# Mutating a minibinder against an Archaeoglobus PD-(D/E)XK nuclease family protein

The starting design was a 93-residue minibinder modelled against a PD-(D/E)XK nuclease family protein from Archaeoglobus sp.

Target: MPVSADPSYFILSESTSLDDLPDKIKEHIIAATNSDYTHRDNSLHVTELVYCLRKAYYRRMAEKEGEKEEKGIKQRWYLYRGIVFDEAWTGLFARNQVRVTHRVRNGPTIVGRIDFIDDDGTLYELKTISNDYAIRDGPKPAHVKQALFYAWIEQAPRAKLVYVHLGGVHIFELDTRLAEQVVEGIEQKAVELWRALKEGRPPGPHNEPWECKYCEFKEICMIDDLP

Starting design: MSEEKRDLIRALVRVLAQAADEDDLRESGSLDAAELRRFLAEDITASSSRDADGRVTLTVSAETGTQSVTLSPAADRRLYRRLREYLKRARAQ

Modelled complex:
Amino acid sequence: MPVSADPSYFILSESTSLDDLPDKIKEHIIAATNSDYTHRDNSLHVTELVYCLRKAYYRRMAEKEGEKEEKGIKQRWYLYRGIVFDEAWTGLFARNQVRVTHRVRNGPTIVGRIDFIDDDGTLYELKTISNDYAIRDGPKPAHVKQALFYAWIEQAPRAKLVYVHLGGVHIFELDTRLAEQVVEGIEQKAVELWRALKEGRPPGPHNEPWECKYCEFKEICMIDDLP
Amino acid sequence: MSEEKRDLIRALVRVLAQAADEDDLRESGSLDAAELRRFLAEDITASSSRDADGRVTLTVSAETGTQSVTLSPAADRRLYRRLREYLKRARAQ
């Protein structure tokens, strides 16, 4: 029998399921993507402020009741990719995983963590994506806001948003002169979320359908929108 | 009213009735589980509001009656978890 040039000749079975990986790998991914982070009432993370505030409110309420975010293996795969590149690159820089803290006047503290700052002062924010199609129309607004917020806090002369995938990178240099208006918007979101958490009421309704489609809080959000 | 919202309200009524049977909602307001189950044979409307203390008041109404309950934040989270689990099981059918 001739050995076929078709590789399928040698295949007994095939799978595209992450669940079919060895248990040691799955357990590692789960452990690497678990978070024991506990939110503080007066300390808001920048990532909570660049997406749906009502979702952030529900997450914090659930955490107060002892609930942890449920993540499927697919979601954990995407998180794990980011962790791998983060660990591979940030340790190369003297300034990496740089904590930022910004006190809003008469309000909460905003916190965050910069991936790394190069020796020339350039600030870098890393994001993993599957391919360039996700950013065909430019960088994601939430990522731009996050990076510009960091650049303003650090008074960085330059800020770069780096998208990483298996085929390469796509680098956007951001105009740090535009950071102040972004920071003002983030501060307003921080006060809104902080007040909502203190009052025990969700912030105003969210109007971004792309965030709502798979939101784990969709049902309670709909109940809170009842007349 | 959308089909999705109507299905949600009806699921909410089923979960409220079950919680009332189990005395799981110990906050103000007394729920009648039998009446809530009778509402499922009717058209149901619902409303919600939150007060300054974070308590939520849920009101469900049918032609034959109205039921209302005020929940602490903790009871609200328990009800939501029940509702979410009910809907997950219903979709798996």

Three parts of the binder met a largely acidic surface. On helix 1, Glu4 paired with target Lys218, and Leu8 lay against target Glu219 and Met222. On strand 1, Ser48 and Arg50 held the target's C-terminal stretch. On helix 3, Arg77 and Arg81 paired with target Glu67, while Tyr80 covered target Phe217, Glu219 and Ile220.

All structures and outcomes here were computed, and none was measured. Each variant was built on and compared with the working design, meaning the best so far, and its mutations were kept only if predicted binding improved.

## L8I/D76S/R91E

Leu8 rested on target Glu219 and Met222, Asp76 grazed target Ile220, and Arg91 formed a salt bridge with Glu219. Predicted binding was reduced. Ile8 kept only Met222, and neither Ser76 nor Glu91 made lasting contact. Lost packing and a charge reversal near an acidic residue may both have contributed.

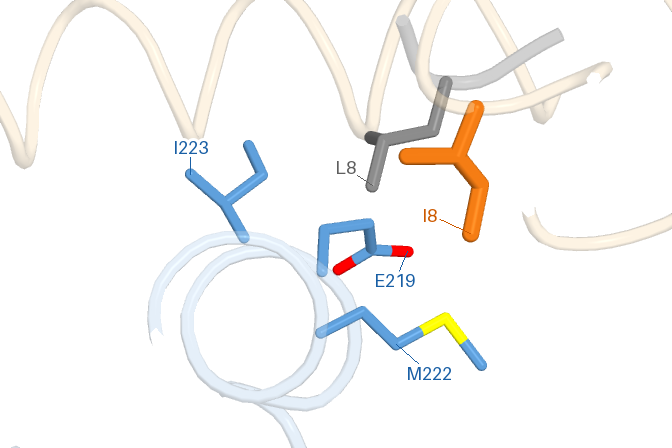
L8I beside target Glu219, Met222 and Ile223, with the old side chain gray, the new one orange and target residues blue. These views use one predicted model apiece and draw its polar contacts as dashes; some don't hold up in repeat predictions, and the text doesn't count them.

## E4M/R50D/A74M

Glu4 and Arg50 formed salt bridges with target Lys218 and Asp224, respectively, while Ala74 brushed target Glu65. This variant greatly reduced predicted binding and could not be placed reliably. Both charge pairs were removed, and Asp50 would probably repel Asp224.

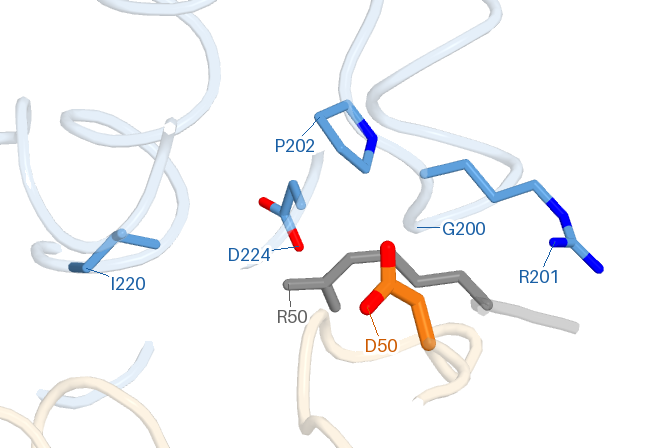
R50D with target Arg201, Pro202 and Asp224.

## S47D/L87M

Ser47, on strand 1, lightly touched target Leu226 and Pro227, and Leu87, on helix 3, leaned on target Glu219. Predicted binding fell sharply. Asp47 settled against Pro227, while Met87 hardly reached Glu219. These small contact changes do not explain so large a loss.

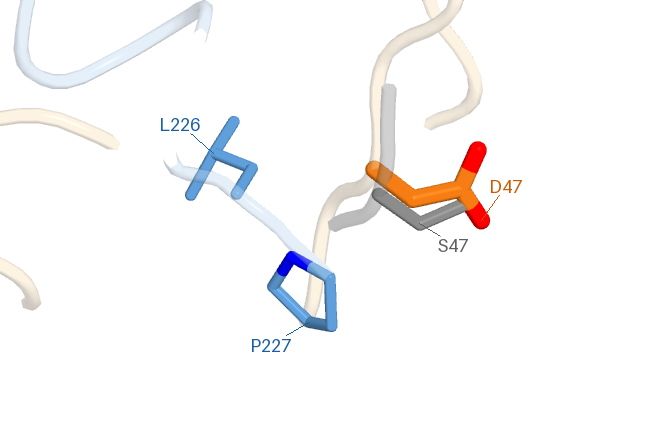
S47D beside target Leu226 and Pro227.

## L8I/I9Y/A46E/R84S

Leu8 sat on target Glu219 and Met222, whereas Ile9 and Ala46 only skimmed the target's tail, and Arg84 grazed target Glu216. The mutations strongly reduced predicted binding, leaving the pose uncertain. Larger side chains at 9 and 46 may have crowded the tail, though no single cause was isolated.

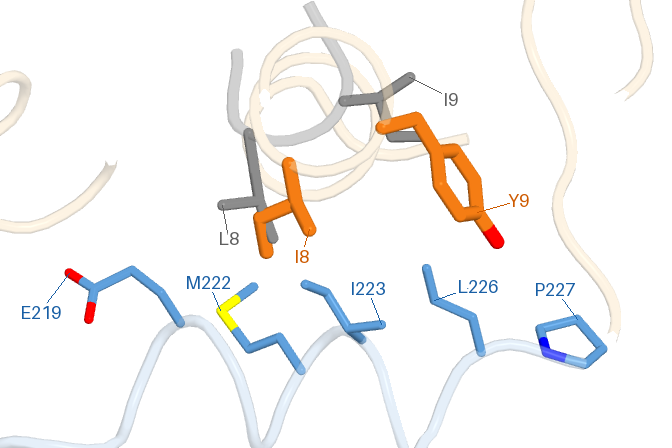
L8I/I9Y with target Glu219, Met222, Ile223 and Leu226.

## R50N/D53N/R91K

Arg50 paired with target Asp224 and Arg91 with target Glu219, while the loop residue Asp53 had no steady partner. Predicted binding was greatly reduced, and no dependable pose emerged. Lysine preserves the charge at 91, so neutralizing position 50 is a plausible, unproven cause.

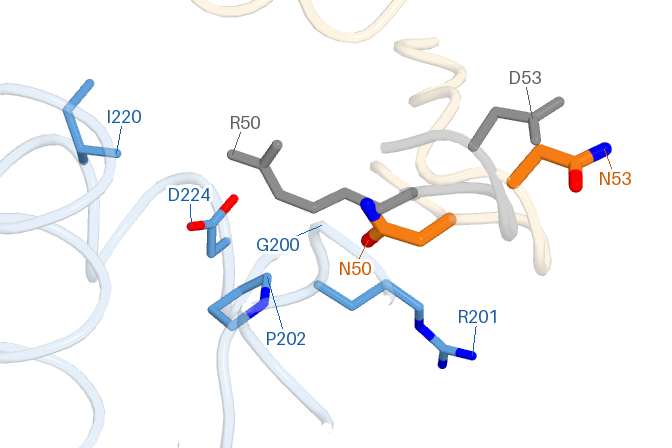
R50N/D53N with target Arg201, Pro202 and Asp224.

## L8F/A74K

Leu8 contacted target Glu219 and Met222, and Ala74 just reached target Glu65. Predicted binding improved, and this variant became the working design.

Phe8 kept both contacts and added target Ile223, while Lys74 remained marginal. Binder Ala46 and Ser48 gained target Leu226 as Lys5 lost it, and Tyr80 traded target Glu216 and Phe217 for Ile223. The larger ring probably covered the hydrophobic patch better, although the added positive charge may also have helped.

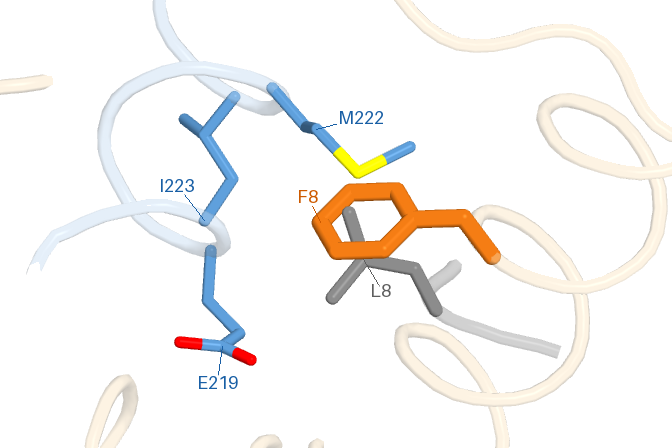
L8F beside target Glu219, Met222 and Ile223.

## S48V/A52N/L83Y/R84Y

Ser48 hydrogen-bonded to the backbone of target Ile223, and Ala52 brushed target Glu199. Leu83 lay against target Glu219, with which Arg84 now formed a salt bridge. Predicted binding dropped steeply, with no reliable placement. Losing the serine hydroxyl and the arginine charge may have loosened strand 1 and helix 3 together.

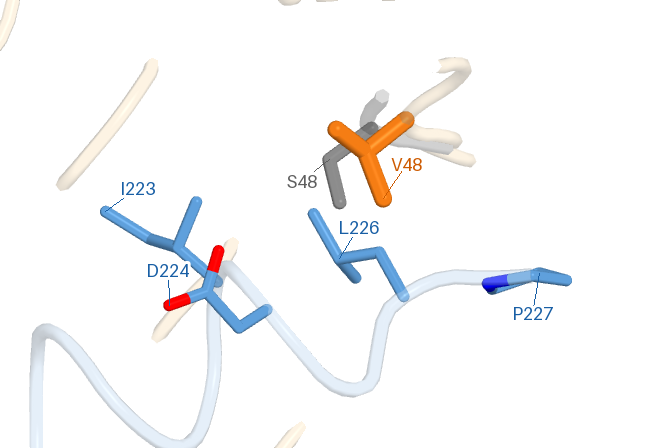
S48V with target Ile223, Asp224, Leu226 and Pro227.

## F8Y/I9K/S48T/L83M

Phe8 and Ser48 both engaged target Ile223, Ile9 rested on target Leu226, and Leu83 met target Glu219. The result was a large reduction in predicted binding and an unresolved pose. A hydroxyl at 8 and a charge at 9 may have suited their hydrophobic neighbours poorly, and threonine's extra methyl may have crowded the strand.

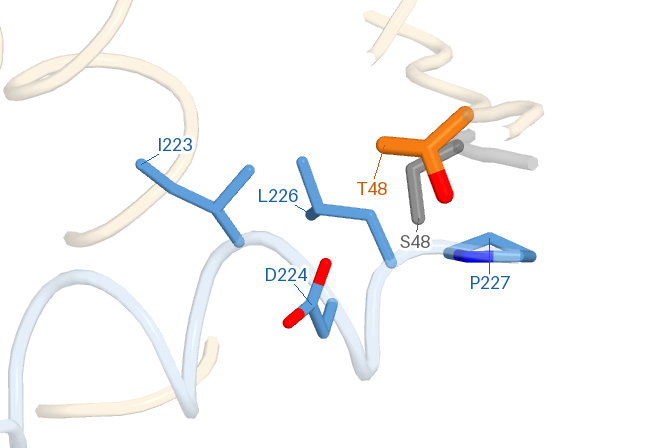
S48T with target Ile223, Asp224, Leu226 and Pro227.

## R77G/L83Y

Arg77 lay on target Ala62 and paired with target Glu65 and Glu67, while Leu83 touched target Glu219. Predicted binding was much reduced. Tyr83 still met Glu219, but Gly77 barely reached Glu67. Glycine likely left a gap, and it also tends to destabilize helices.

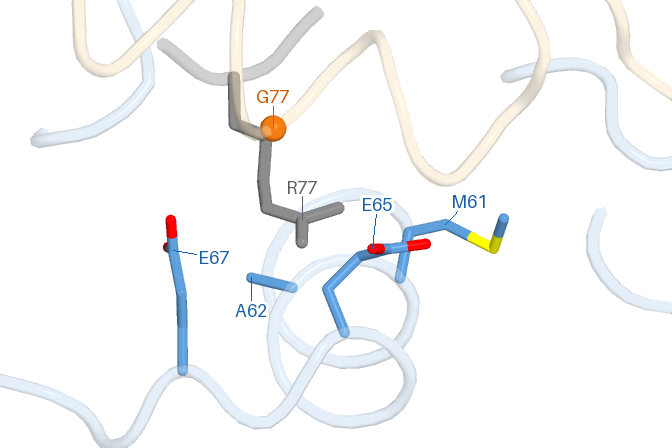
R77G beside target Met61, Ala62, Glu65 and Glu67.

## D43E/R77F/Y80A

Asp43 sat in a loop without steady target contact, Arg77 paired with target Glu65 and Glu67, and Tyr80 covered target Ile220 and Ile223. The combination improved predicted binding, and all three mutations were carried forward.

Phe77 gave up the salt bridges and nestled among target Tyr58, Met61, Ala62, Glu67, Phe217 and Ile220. Ala80 fitted against target Glu219 and Ile220, while Glu43 stayed out of contact. The ring apparently filled a mostly hydrophobic pocket that arginine had left unused, and the smaller residue one turn away may have made room.

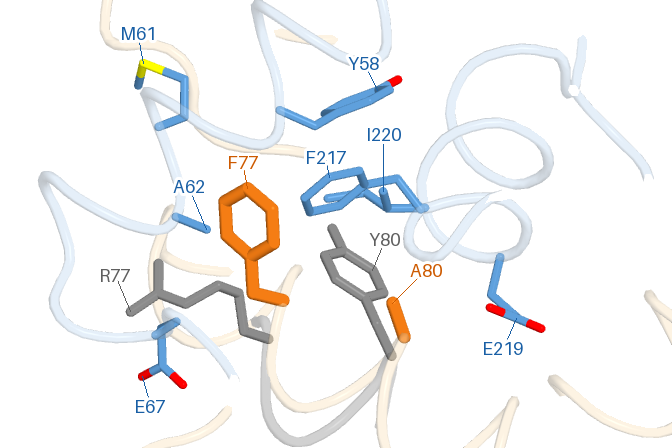
R77F/Y80A with target Tyr58, Met61, Phe217 and Ile220.

## S48P/F77D

Ser48 hydrogen-bonded to target Ile223, Leu226 and Pro227, and Phe77 occupied the pocket. Predicted binding was greatly reduced. Pro48 still touched the target's tail but made none of those bonds, as expected without a hydroxyl or backbone NH. Asp77 had no stable contact, probably because a short acid suits neither the pocket nor its acidic rim.

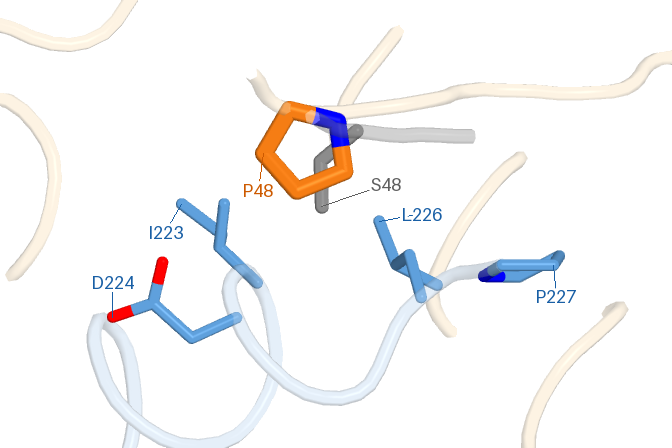
S48P with target Ile223, Asp224, Leu226 and Pro227.

## R14A/D21E/D76A/L83V

Arg14 and Asp21, on helix 1, had no steady target partners. Asp76 pressed on target Ile220, and Leu83 on target Glu219 and Ile223. Predicted binding improved, so all four mutations entered the working design.

Ala76 only grazed Ile220, Val83 only grazed Glu219, and positions 14 and 21 remained out of contact. The contacts do not explain the gain, although removing Asp76 may have eased repulsion from the acidic surface.

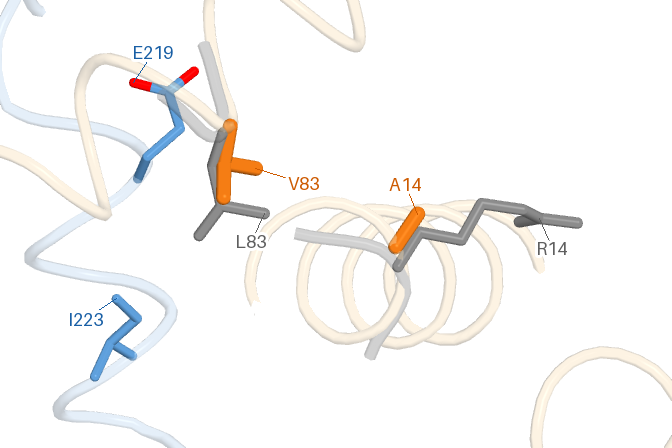
L83V/R14A with target Glu219 and Ile223.

## K5S/A46E/A80Y

Lys5 skimmed the target's tail, Ala46 rested on target Leu226, and Ala80 met target Glu219 and Ile220. Predicted binding fell a long way, and the pose was uncertain. Tyrosine had fitted at 80 alongside Arg77 but may have been too bulky beside Phe77. Glu46 could also have been responsible.

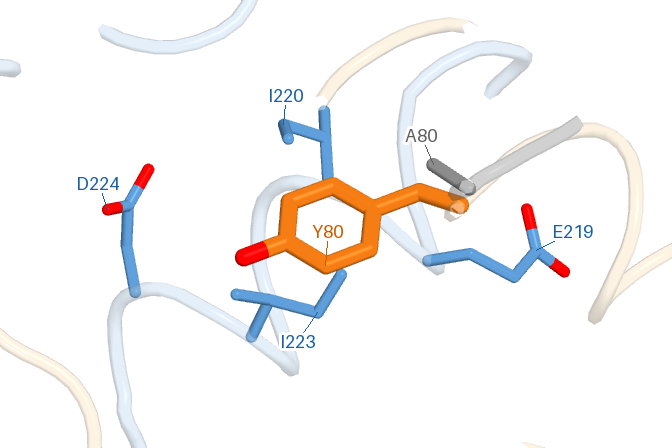
A80Y, with the variant laid onto the earlier design's pose, near target Glu219, Ile220 and Ile223.

## F8L/F77R

Two starting residues were restored, replacing Phe8 on the target's Met222 and Ile223 patch and Phe77 in the pocket. This reduced predicted binding. Leu8 lost Ile223, and Arg77 kept only target Ala62 and a salt bridge with target Glu67. The result suggests that the two rings together were worth more than the recovered charge pair.

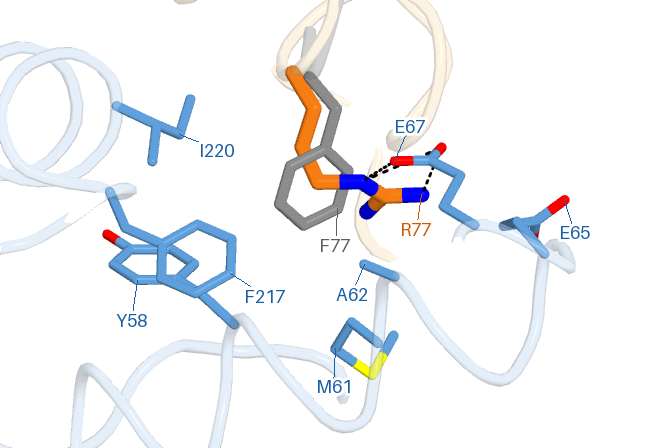
F77R with target Tyr58, Met61, Ala62, Glu67 and Phe217.

## F8K/S48I

Phe8 covered target Glu219, Met222 and Ile223, and the Ser48 hydroxyl bonded to the backbone of Ile223. Predicted binding was strongly reduced. Lys8 retained only Met222. Ile48 kept its packing and its backbone bond to target Pro227 but lost the side-chain bond, so both mutations likely weakened the hold around Ile223.

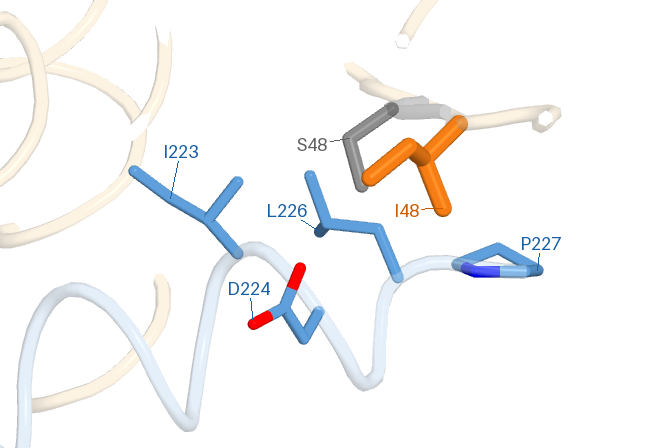
S48I with target Ile223, Asp224, Leu226 and Pro227.

## K74P/R78P

In the working design, Lys74 and Arg78 both paired with target Glu67, and Lys74 also bonded to the backbone of target Glu65. The prolines reduced predicted binding. Pro74 lay against Glu65, but both salt bridges disappeared, as did one between binder Arg81 and target Glu69. Besides removing charge, the prolines may have distorted helix 3.

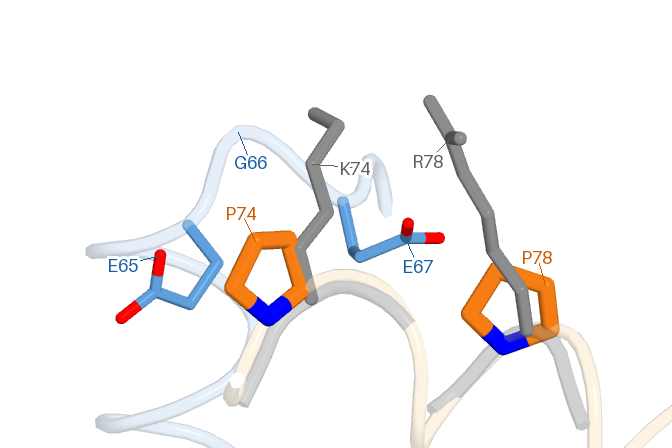
K74P/R78P beside target Glu65, Gly66 and Glu67.

## R50E/A80Y

Arg50 paired with target Asp224 and bonded through its backbone to target Arg201, while Ala80 touched target Glu219 and Ile220. Predicted binding was greatly reduced, and the binder shifted. Glu50 scarcely reached Arg201, and Tyr80 lay on target Ile220 and Ile223. Repulsion from Asp224 and extra bulk at 80 are both plausible causes.

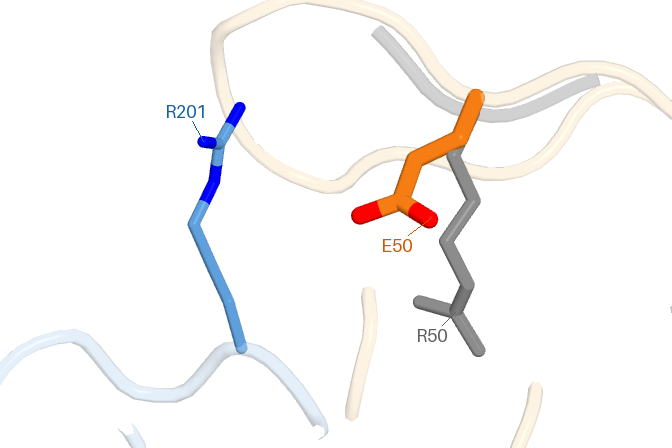
R50E near target Arg201, with the old binder laid onto the new pose.

## The resulting design

The best design came from the R14A/D21E/D76A/L83V variant and also carried L8F/A74K and D43E/R77F/Y80A. Its predicted binding was greatly improved over the start, and its interface was modelled with confidence.

Final design: MSEEKRDFIRALVAVLAQAAEEDDLRESGSLDAAELRRFLAEEITASSSRDADGRVTLTVSAETGTQSVTLSPKAAFRLARRVREYLKRARAQ

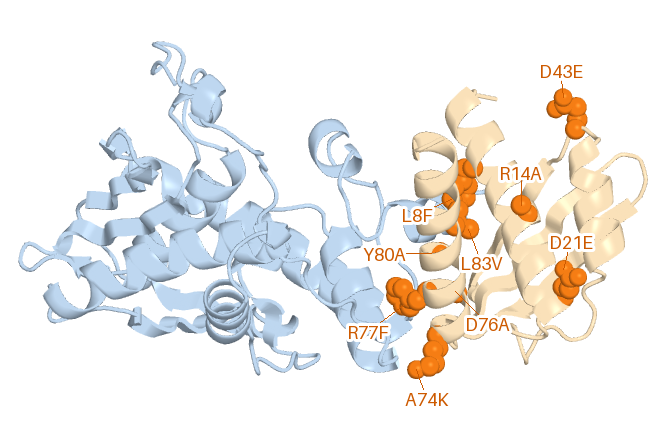
The whole final complex, with the target pale blue, the binder pale orange and side chains that differ from the start as orange spheres.

## What this target wants from a binder

Every variant combined mutations, so preferences at single positions remain inferences. The predictions favored phenylalanine at binder position 8, over target Met222 and Ile223, and at 77, in the pocket lined by target Tyr58, Met61, Phe217 and Ile220. With Phe77 in place, they favored a small alanine at 80.

Around these hydrophobic contacts, they favored Ser48 for hydrogen bonds to the target's C-terminal backbone and Arg50 opposite target Asp224. Basic residues at binder positions 74, 78, 81 and 84 complemented target Glu67 and Glu69, while binder Glu4 paired with target Lys218.

The predictions disfavored variants that replaced Ser48 or Arg50, put polar side chains at 8, placed acids at 46 or 47, or introduced glycine or proline into helix 3.